Mutations in a minibinder against adenylate kinase

Target, adenylate kinase: MEVKPLRIVLLGAPGSGKGTQAKLICDYLKIPHISTGDLFRAQIRDNTPLGIKANEYIQKGDLVPDELTISVVKESLKKEENKDGFLLDGFPRNLHQAKLLQLILAEDKQYIDKAYLINVSKDTVLERIAGRRFCSNCGASYHVSFNPSKLKDKCEACGGTLIHRNDDEEHIVLDRLTVYNKSIQPVLNYYKEIGILETIEGNANAFDIFDNIRSTLKAV

Starting binder: SLSEAELLRLYREMFMRYYRALKEGRKEEAGAIFEAILRIFEPRGSKGMVDELLRFAIFYFQQ

Modelled complex:
Amino acid sequence: MEVKPLRIVLLGAPGSGKGTQAKLICDYLKIPHISTGDLFRAQIRDNTPLGIKANEYIQKGDLVPDELTISVVKESLKKEENKDGFLLDGFPRNLHQAKLLQLILAEDKQYIDKAYLINVSKDTVLERIAGRRFCSNCGASYHVSFNPSKLKDKCEACGGTLIHRNDDEEHIVLDRLTVYNKSIQPVLNYYKEIGILETIEGNANAFDIFDNIRSTLKAV
Amino acid sequence: SLSEAELLRLYREMFMRYYRALKEGRKEEAGAIFEAILRIFEPRGSKGMVDELLRFAIFYFQQ
Repeated sequence: MEVKPLRIVLLGAPGSGKGTQAKLICDYLKIPHISTGDLFRAQIRDNTPLGIKANEYIQKGDLVPDELTISVVKESLKKEENKDGFLLDGFPRNLHQAKLLQLILAEDKQYIDKAYLINVSKDTVLERIAGRRFCSNCGASYHVSFNPSKLKDKCEACGGTLIHRNDDEEHIVLDRLTVYNKSIQPVLNYYKEIGILETIEGNANAFDIFDNIRSTLKAV
Repeated sequence: SLSEAELLRLYREMFMRYYRALKEGRKEEAGAIFEAILRIFEPRGSKGMVDELLRFAIFYFQQ
């Protein structure tokens, strides 16, 4: 059975290897990667009306309303390059967002085909982030064991100093995992109930994880 | 002007104060630190550090 077009949600806790899988899936399926984190950061930096409003919530220490978040996603979904499928990364983050996504897509008689959860243990997350580094100047990502810079403590792309991310500190990562797991469980239940959730064992190397995902795509 | 090492140390100190203020519910202090980090580091070409702050804040507040 041929799969066309595909609209995928990719779920995973911080440090789950989700970003690597997003690249592999999007390259394999020839579909665009929509990262809501990247979209929000662009909106804030470009001082768009949505970015200004989001920044106001962040500066007040208030949660960004789900309606604002869905507006950013909806704006992206309207783009021509996204009409024949996509992979959503970083959204939905809660049940309300998941239901809003289904409603928005239904307006154009579309739906999410698959929701993938990259399921990893806390120990695997902590192991993966211990060696992670990024360029303080350009943000390029490295890993001291799996993807080291040939320039040691310097970025190969721009020469900037490689640092351990502050939000990769163990106590901050554990806090972020707690936050994520609490909010995502109702989303997982919802996607399971409507029959589109695929749970992928994430305590493996990236190619084994991708092979597992790929096998589920062939069955669709 | 501050050296690269001094800037990285300052950024880490401000980030950790931001995180602690958020965790302890000191919203006005957290907001002031967030804005100060942007004001100090964005003009200095510290795109990676600014990106980290924004990524953390968006994750924390988009729930």

All structures and outcomes here are computed predictions, and none has been tested by experiment.

1. Binder Phe61, in helix 3, rests against target Ile58, Gly61, Asp62 and Leu63 and shares a backbone hydrogen bond with target Val64. Does Phe61Ser weaken binding? Result: No, predicted binding is in fact stronger, and Ser61 enters the parent sequence. Serine keeps the contacts with target Ile58 and Val64, while binder Tyr60 gains a hydrogen bond to target Asp175. Removing the bulky ring may let this end of the helix settle better.

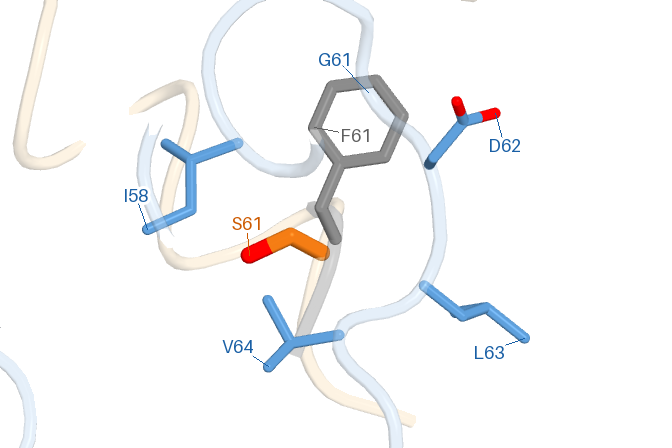
Phe61Ser, with the old side chain gray, the new one orange, and target Ile58, Gly61, Asp62, Leu63 and Val64 blue. Only one of the repeated predictions is pictured each time, with dashes for its possible hydrogen bonds; some don't hold up in repeat predictions, and the text doesn't count them.

2. The binder's own Ile58, in helix 3, touches target Gly37, Phe40 and Ile58. Is Ile58Phe worth pursuing? Result: Not for binding, which is predicted to be about unchanged, so isoleucine stays. The ring also reaches target Thr36, but binder Gln62 loses target Phe40, perhaps cancelling the gain.

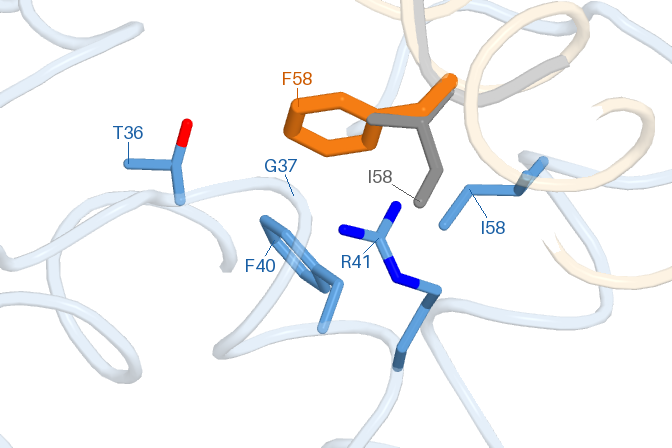
Ile58Phe among target Thr36, Gly37, Phe40, Arg41 and Ile58.

3. In helix 1, binder Met16 meets target Asn166, Glu169 and Ile172, and binder Tyr19 meets the same Ile172. The binder's terminal Gln63 contacts target Leu63, Asn94 and Val179. Does Met16Tyr/Tyr19Met/Gln63Glu improve on the parent sequence? Result: No, predicted binding declines sharply. Tyr16 finds no steady partner, Met19 moves to target Asn166, and Glu63 keeps only target Val179. Lost hydrophobic cover of target Ile172 is a plausible cause, though no mutation is isolated.

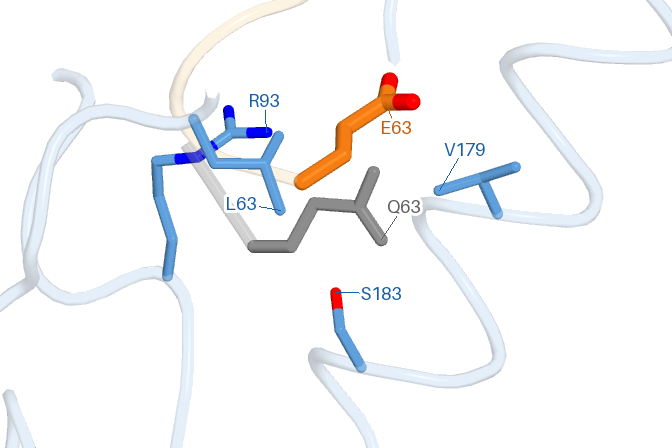
Gln63Glu beside target Leu63, Arg93, Val179 and Ser183.

4. Near the end of helix 3, binder Tyr60 contacts target Asp175 and Arg176, binder Ser61 contacts target Ile58 and Val64, and binder Gln62 contacts target Phe40 and Arg93. Does Tyr60Phe/Ser61Gly/Gln62Asn make a weaker binder? Result: Yes, a far weaker one is predicted. All three positions lose their hydrogen bonds and at most graze the target. Phenylalanine lacks the hydroxyl, and flexible glycine may fray the helix.

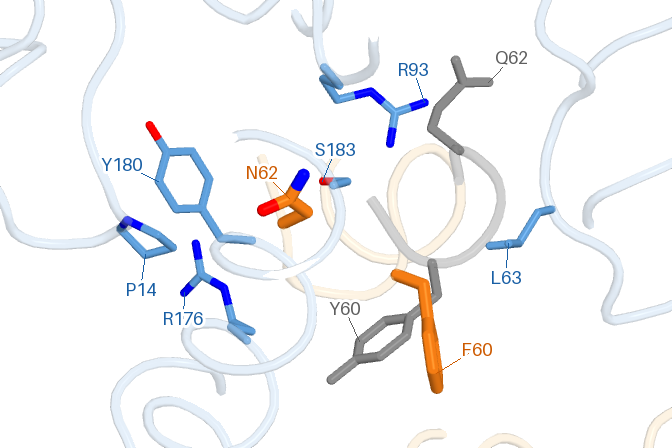
Gln62Asn and Tyr60Phe near target Leu63, Arg93 and Arg176, with the old binder laid onto the new pose.

5. Binder Glu35, in helix 2, grazes target Gln59, and the binder's loop residue Ser46 grazes target Ser136 and Asn137. Binder Met49, in helix 3, holds that Ser136 through packing and a backbone hydrogen bond. Is Glu35Gln/Ser46Tyr/Met49Val worth pursuing? Result: Yes, it is predicted to bind better, and all three mutations are kept. Gln35 hydrogen-bonds to target Gln59, Tyr46 lies against target Ser136, and Val49 preserves methionine's contacts. Firming up two marginal contacts may explain the gain.

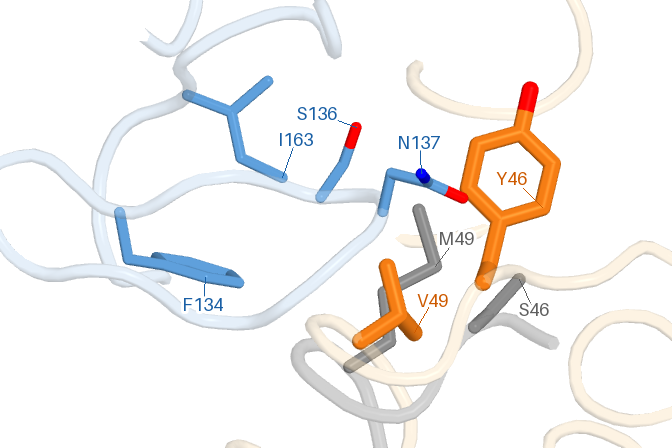
Met49Val and Ser46Tyr beside target Phe134, Ser136, Asn137 and Ile163.

6. Binder Lys27 (helix 2) and Glu52 (helix 3) form salt bridges with target Asp62 and Arg165, respectively, and binder Gln63 touches target Val179. Does Lys27Thr/Glu52Lys/Gln63Phe improve binding? Result: No, modelled binding declines. Phe63 spreads over target Arg93, Val179, Tyr180 and Ser183, but both salt bridges vanish and binder Lys52 brings positive charge toward target Arg165. The electrostatic cost probably outweighs the added packing.

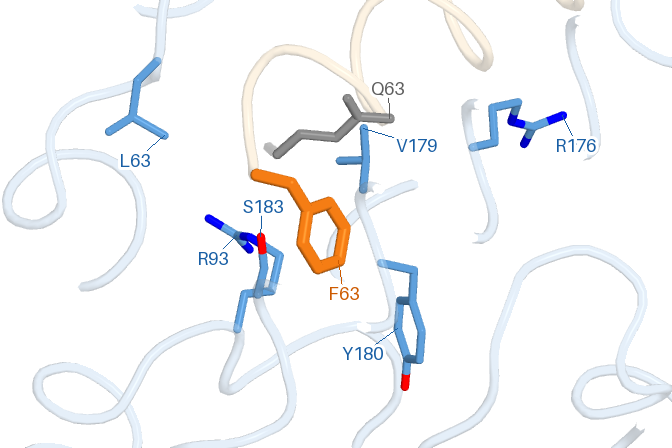
Gln63Phe among target Arg93, Val179, Tyr180 and Ser183.

7. Binder Phe15 (helix 1) lies against target Asn166 and Asp167, binder Phe56 (helix 3) shares that Asp167, and binder Ser61 bonds to the backbone of target Val64. Does Phe15Tyr/Phe56Val/Ser61Asp weaken binding? Result: Yes, predicted binding is much weaker. Tyr15 keeps its partners, but Val56 hardly reaches the target, and Asp61 trades the backbone bond for a salt bridge to target Arg93. That bridge apparently cannot repay the losses.

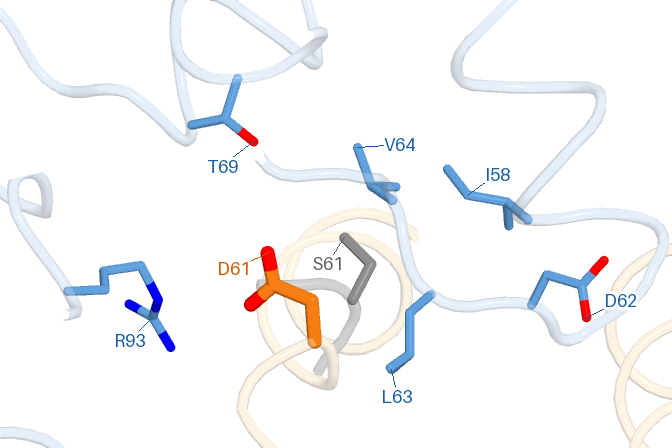
Ser61Asp near target Leu63, Val64 and Arg93.

8. Binder Phe15 touches target Asn166 and Asp167, binder Glu52 touches target Phe134 and Arg165, and binder Ile58 touches target Phe40, Arg41 and Ile58. Is Phe15His/Glu52Asp/Ile58Val worth pursuing? Result: Yes, better binding is predicted, and all three join the parent sequence. His15 adds a hydrogen bond to target Asn166, Asp52 stays on target Phe134 but gives up its salt bridge, and Val58 retains target Phe40 and Arg41. A polar ring and shorter side chains may fit better, but the credit cannot be divided.

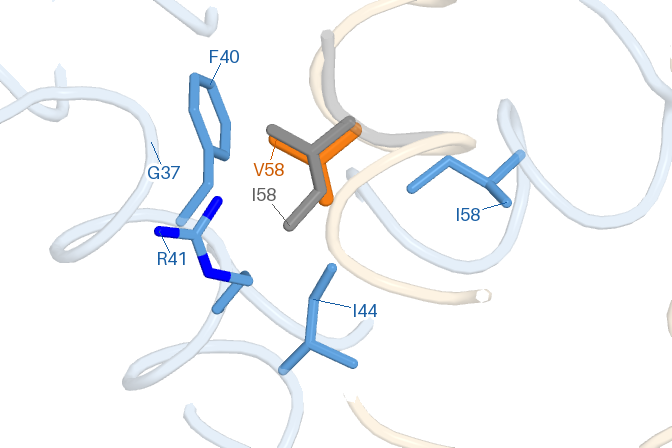
Ile58Val among target Gly37, Phe40, Arg41, Ile44 and Ile58.

9. The binder's loop residue Gly45 brushes target Asn137, binder Asp52 touches target Phe134, and binder Leu54, in helix 3, nestles against target Arg41, Ile44 and Arg45. Does Gly45His/Asp52Trp/Leu54Glu improve binding? Result: No, predicted binding falls steeply. No reliable pose emerges, so the new contacts are unknown. Charge at position 54 or bulk at 52 could be responsible.

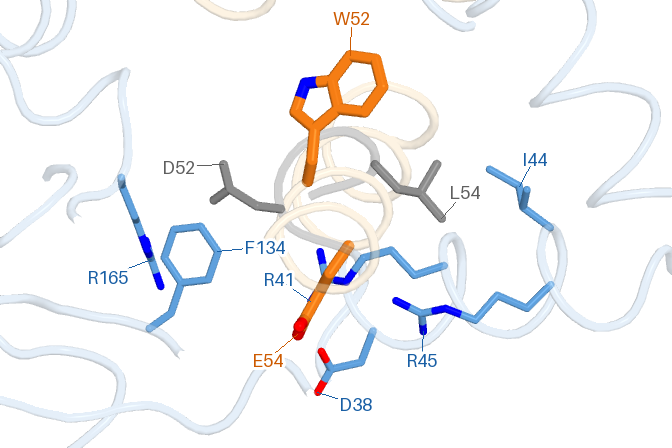
Leu54Glu and Asp52Trp laid onto the parent's pose, near target Arg41, Ile44, Arg45, Phe134 and Arg165.

10. Binder Lys27 pairs with target Asp62. In helix 3, binder Lys47 bonds to the backbone of target Asn137, and binder Phe59 touches target Pro14 and Arg176. Does Lys27Arg/Lys47Leu/Phe59Asp weaken binding? Result: Not weaker, just about equivalent in the prediction, so the parent sequence stands. Arg27 preserves the salt bridge and Leu47 the backbone bond. Asp59 loses most of the ring's packing, although nearby target Arg93 and Arg176 may favor its charge.

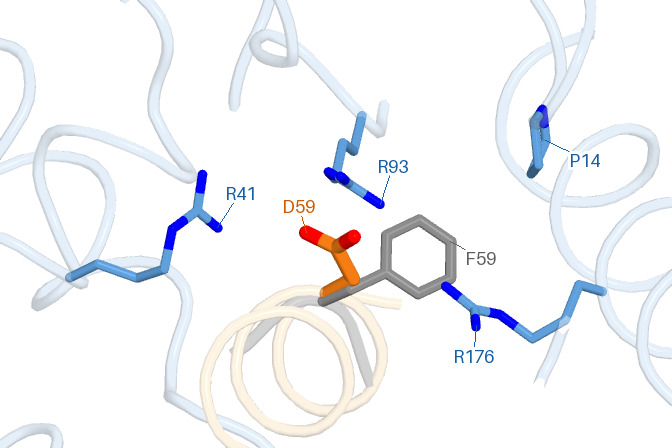
Phe59Asp near target Pro14, Arg41, Arg93 and Arg176.

11. Binder Leu54 sits against target Arg41, Ile44 and Arg45. Is Leu54Phe worth pursuing? Result: No, it is predicted to bind worse. The ring keeps the first two partners but loses target Arg45, whose salt bridge to binder Asp51 also breaks. Shape appears to matter here as well as hydrophobicity.

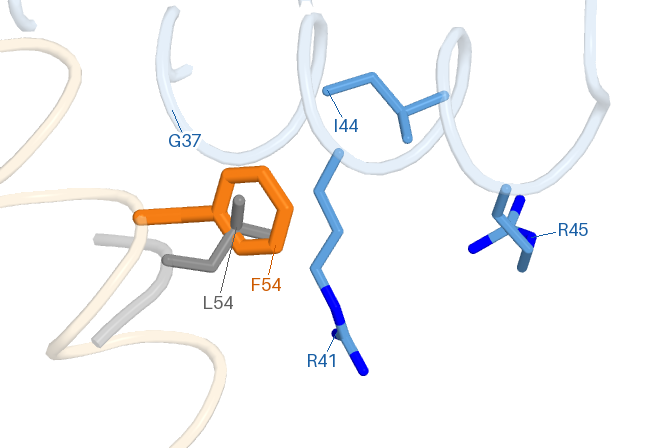
Leu54Phe beside target Gly37, Arg41, Ile44 and Arg45.

12. Binder Arg55, midway along helix 3, lies against target Arg41 and Arg165 and forms a salt bridge with target Asp167. Does Arg55Pro improve on the parent sequence? Result: No, predicted binding declines greatly. The binder cannot be placed with confidence. Proline has neither the charge nor a backbone amide hydrogen, so it probably disrupts the helix as well as removing the bridge.

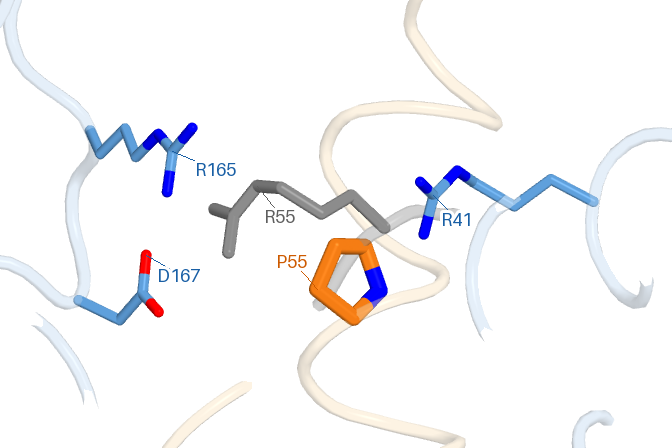
Arg55Pro laid onto the parent's pose, near target Arg41, Arg165 and Asp167.

13. Binder Leu22, in helix 1, touches target Gly61, while binder Asp52 and Arg55 engage target Phe134 and Asp167, respectively. Does Leu22Tyr/Asp52Asn/Arg55Lys make a weaker binder? Result: Yes, a much weaker one is expected. Tyr22 and Asn52 keep their packing, but Lys55 loses the salt bridge while remaining near target Arg41 and Arg165. Unbalanced positive charge may therefore contribute.

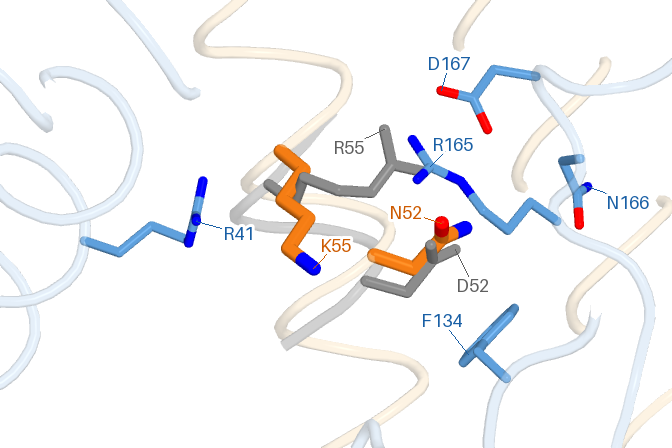
Arg55Lys and Asp52Asn among target Arg41, Phe134, Arg165 and Asp167.

14. Binder Lys23, in helix 1, pairs with target Asp175, binder Asp52 rests on target Phe134, and binder Tyr60 now only brushes target Leu63. Is Lys23Arg/Asp52Met/Tyr60Phe worth pursuing? Result: No, it is predicted to bind far worse. Arg23 keeps the salt bridge, Met52 touches target Phe134 and Arg165, and Phe60 reaches target Arg176. These contacts do not explain the drop.

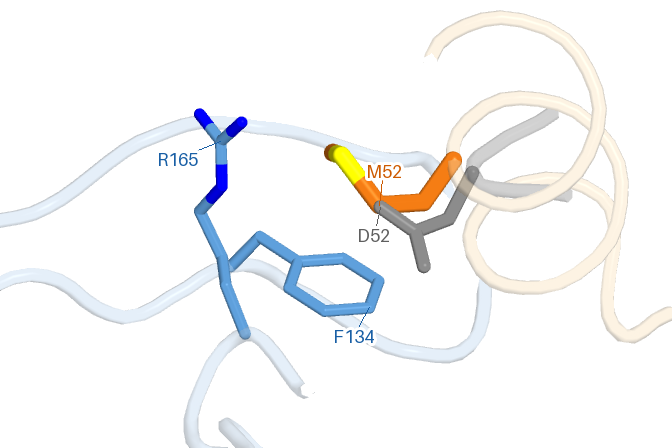
Asp52Met beside target Phe134 and Arg165.

15. Binder Leu8, in helix 1, touches target Ser136, Thr161 and Ile163, and binder Gln35 grazes target Gln59. Binder Gly48, early in helix 3, makes backbone hydrogen bonds with target Ser136 and Asn137. Does Leu8Ile/Gln35Thr/Gly48Arg improve binding? Result: No, computed binding drops sharply. Thr35 remains marginal, Ile8 loses target Thr161, and Arg48 exchanges both backbone bonds for contact with target Cys138 and Gly139. A side chain at 48 may keep the two backbones apart.

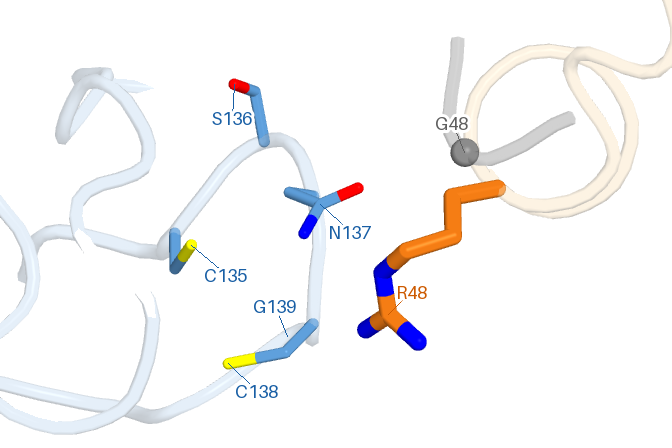
Gly48Arg beside the target stretch from Cys135 to Gly139.

16. Binder Phe56 leans on target Asp167. Does Phe56Met weaken binding? Result: Yes, predicted binding is weaker. Methionine scarcely reaches that aspartate, binder Phe59 loses target Pro14, and binder Gln62 loses its hydrogen bond to target Arg93. The rigid ring may help position the rest of helix 3.

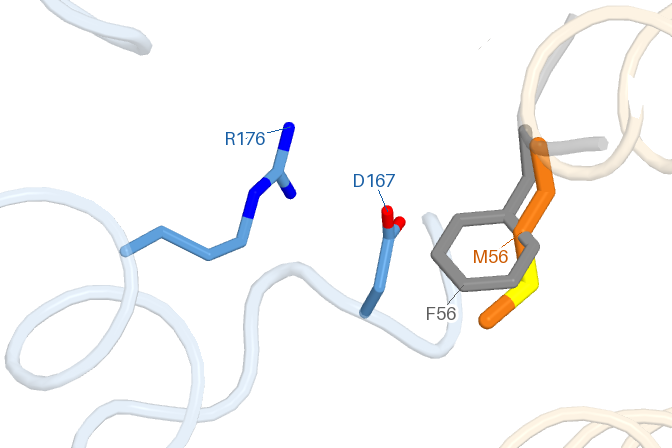
Phe56Met near target Asp167 and Arg176.

17. Binder Leu54 covers target Ile44 and the flanking Arg41 and Arg45. Is Leu54Asp worth pursuing? Result: No, far worse binding is predicted. There is no dependable pose to inspect. Although two target arginines are close, the site probably needs nonpolar packing that a short, charged side chain cannot supply.

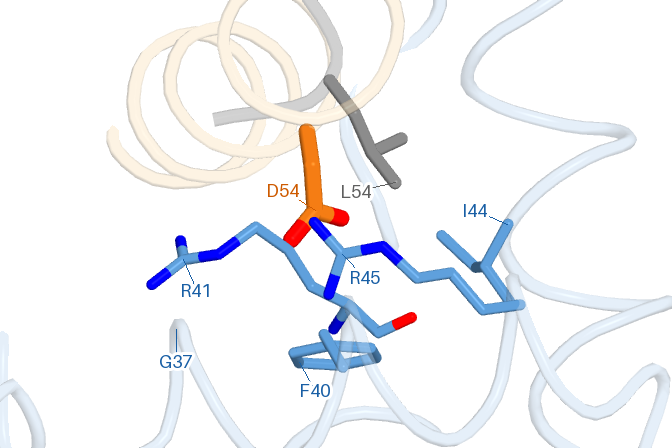
Leu54Asp laid onto the parent's pose, near target Phe40, Arg41, Ile44 and Arg45.

18. Binder Tyr11, in helix 1, skims target Ile163 and Asn166. In helix 3, binder Phe56 touches target Asp167 and binder Ala57 grazes target Ile58. Does Tyr11Arg/Phe56Leu/Ala57Gln improve on the parent sequence? Result: No, predicted binding declines severely. The pose is too uncertain to assign contacts, but losing the ring at 56 or crowding position 57 could unsettle the helix.

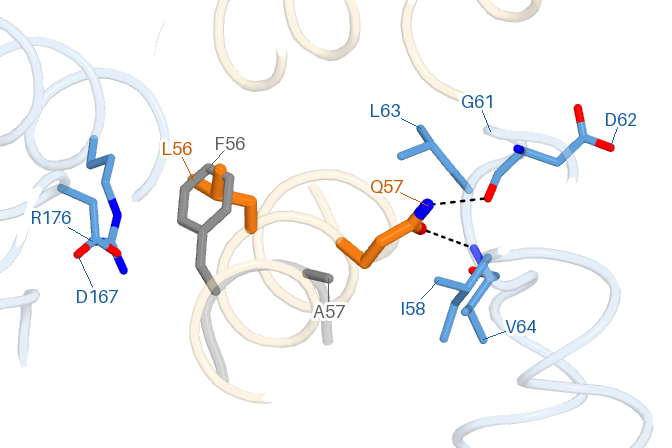
Ala57Gln and Phe56Leu near target Ile58, Leu63, Asp167 and Arg176.

The best design is variant 8, which carries Phe15His/Glu35Gln/Ser46Tyr/Met49Val/Glu52Asp/Ile58Val/Phe61Ser and is predicted to bind far better than the start, with a confidently modelled interface.

Final binder: SLSEAELLRLYREMHMRYYRALKEGRKEEAGAIFQAILRIFEPRGYKGVVDDLLRFAVFYSQQ

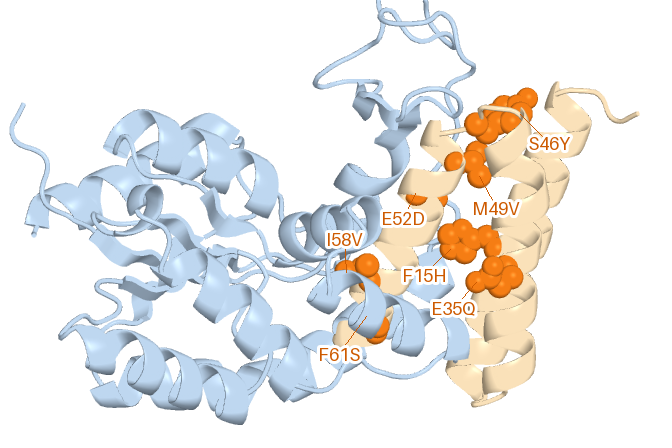
The whole final complex, with the target pale blue, the binder pale orange and the side chains that differ from the start as orange spheres.

The predictions favor an interface carried mainly by binder helix 3. Its backbone bonds to target Ser136 and Asn137 through positions 47 to 49, where glycine seems to suit 48, and to target Val64 through position 61, where serine outperforms phenylalanine. Between these anchors, single mutations support leucine at 54, against target Ile44 and its neighboring arginines, and phenylalanine at 56. Arginine at 55, bridging to target Asp167, also appears favored. Position 58 accepts several hydrophobic side chains, and every improved variant has an acid at 52, though that position is never changed alone.

The other helices add support. Binder Leu8 lies against target Ile163, binder Met16 and Tyr19 cover target Ile172, and binder His15 hydrogen-bonds to target Asn166. Positive side chains at 23 and 27 pair with target Asp175 and Asp62.

The predictions argue against an acid or phenylalanine at 54, proline at 55 and methionine at 56. With less certainty, because the mutations come in groups, they also disfavor bulk at 48, lysine at 55, and glycine or aspartate at 61.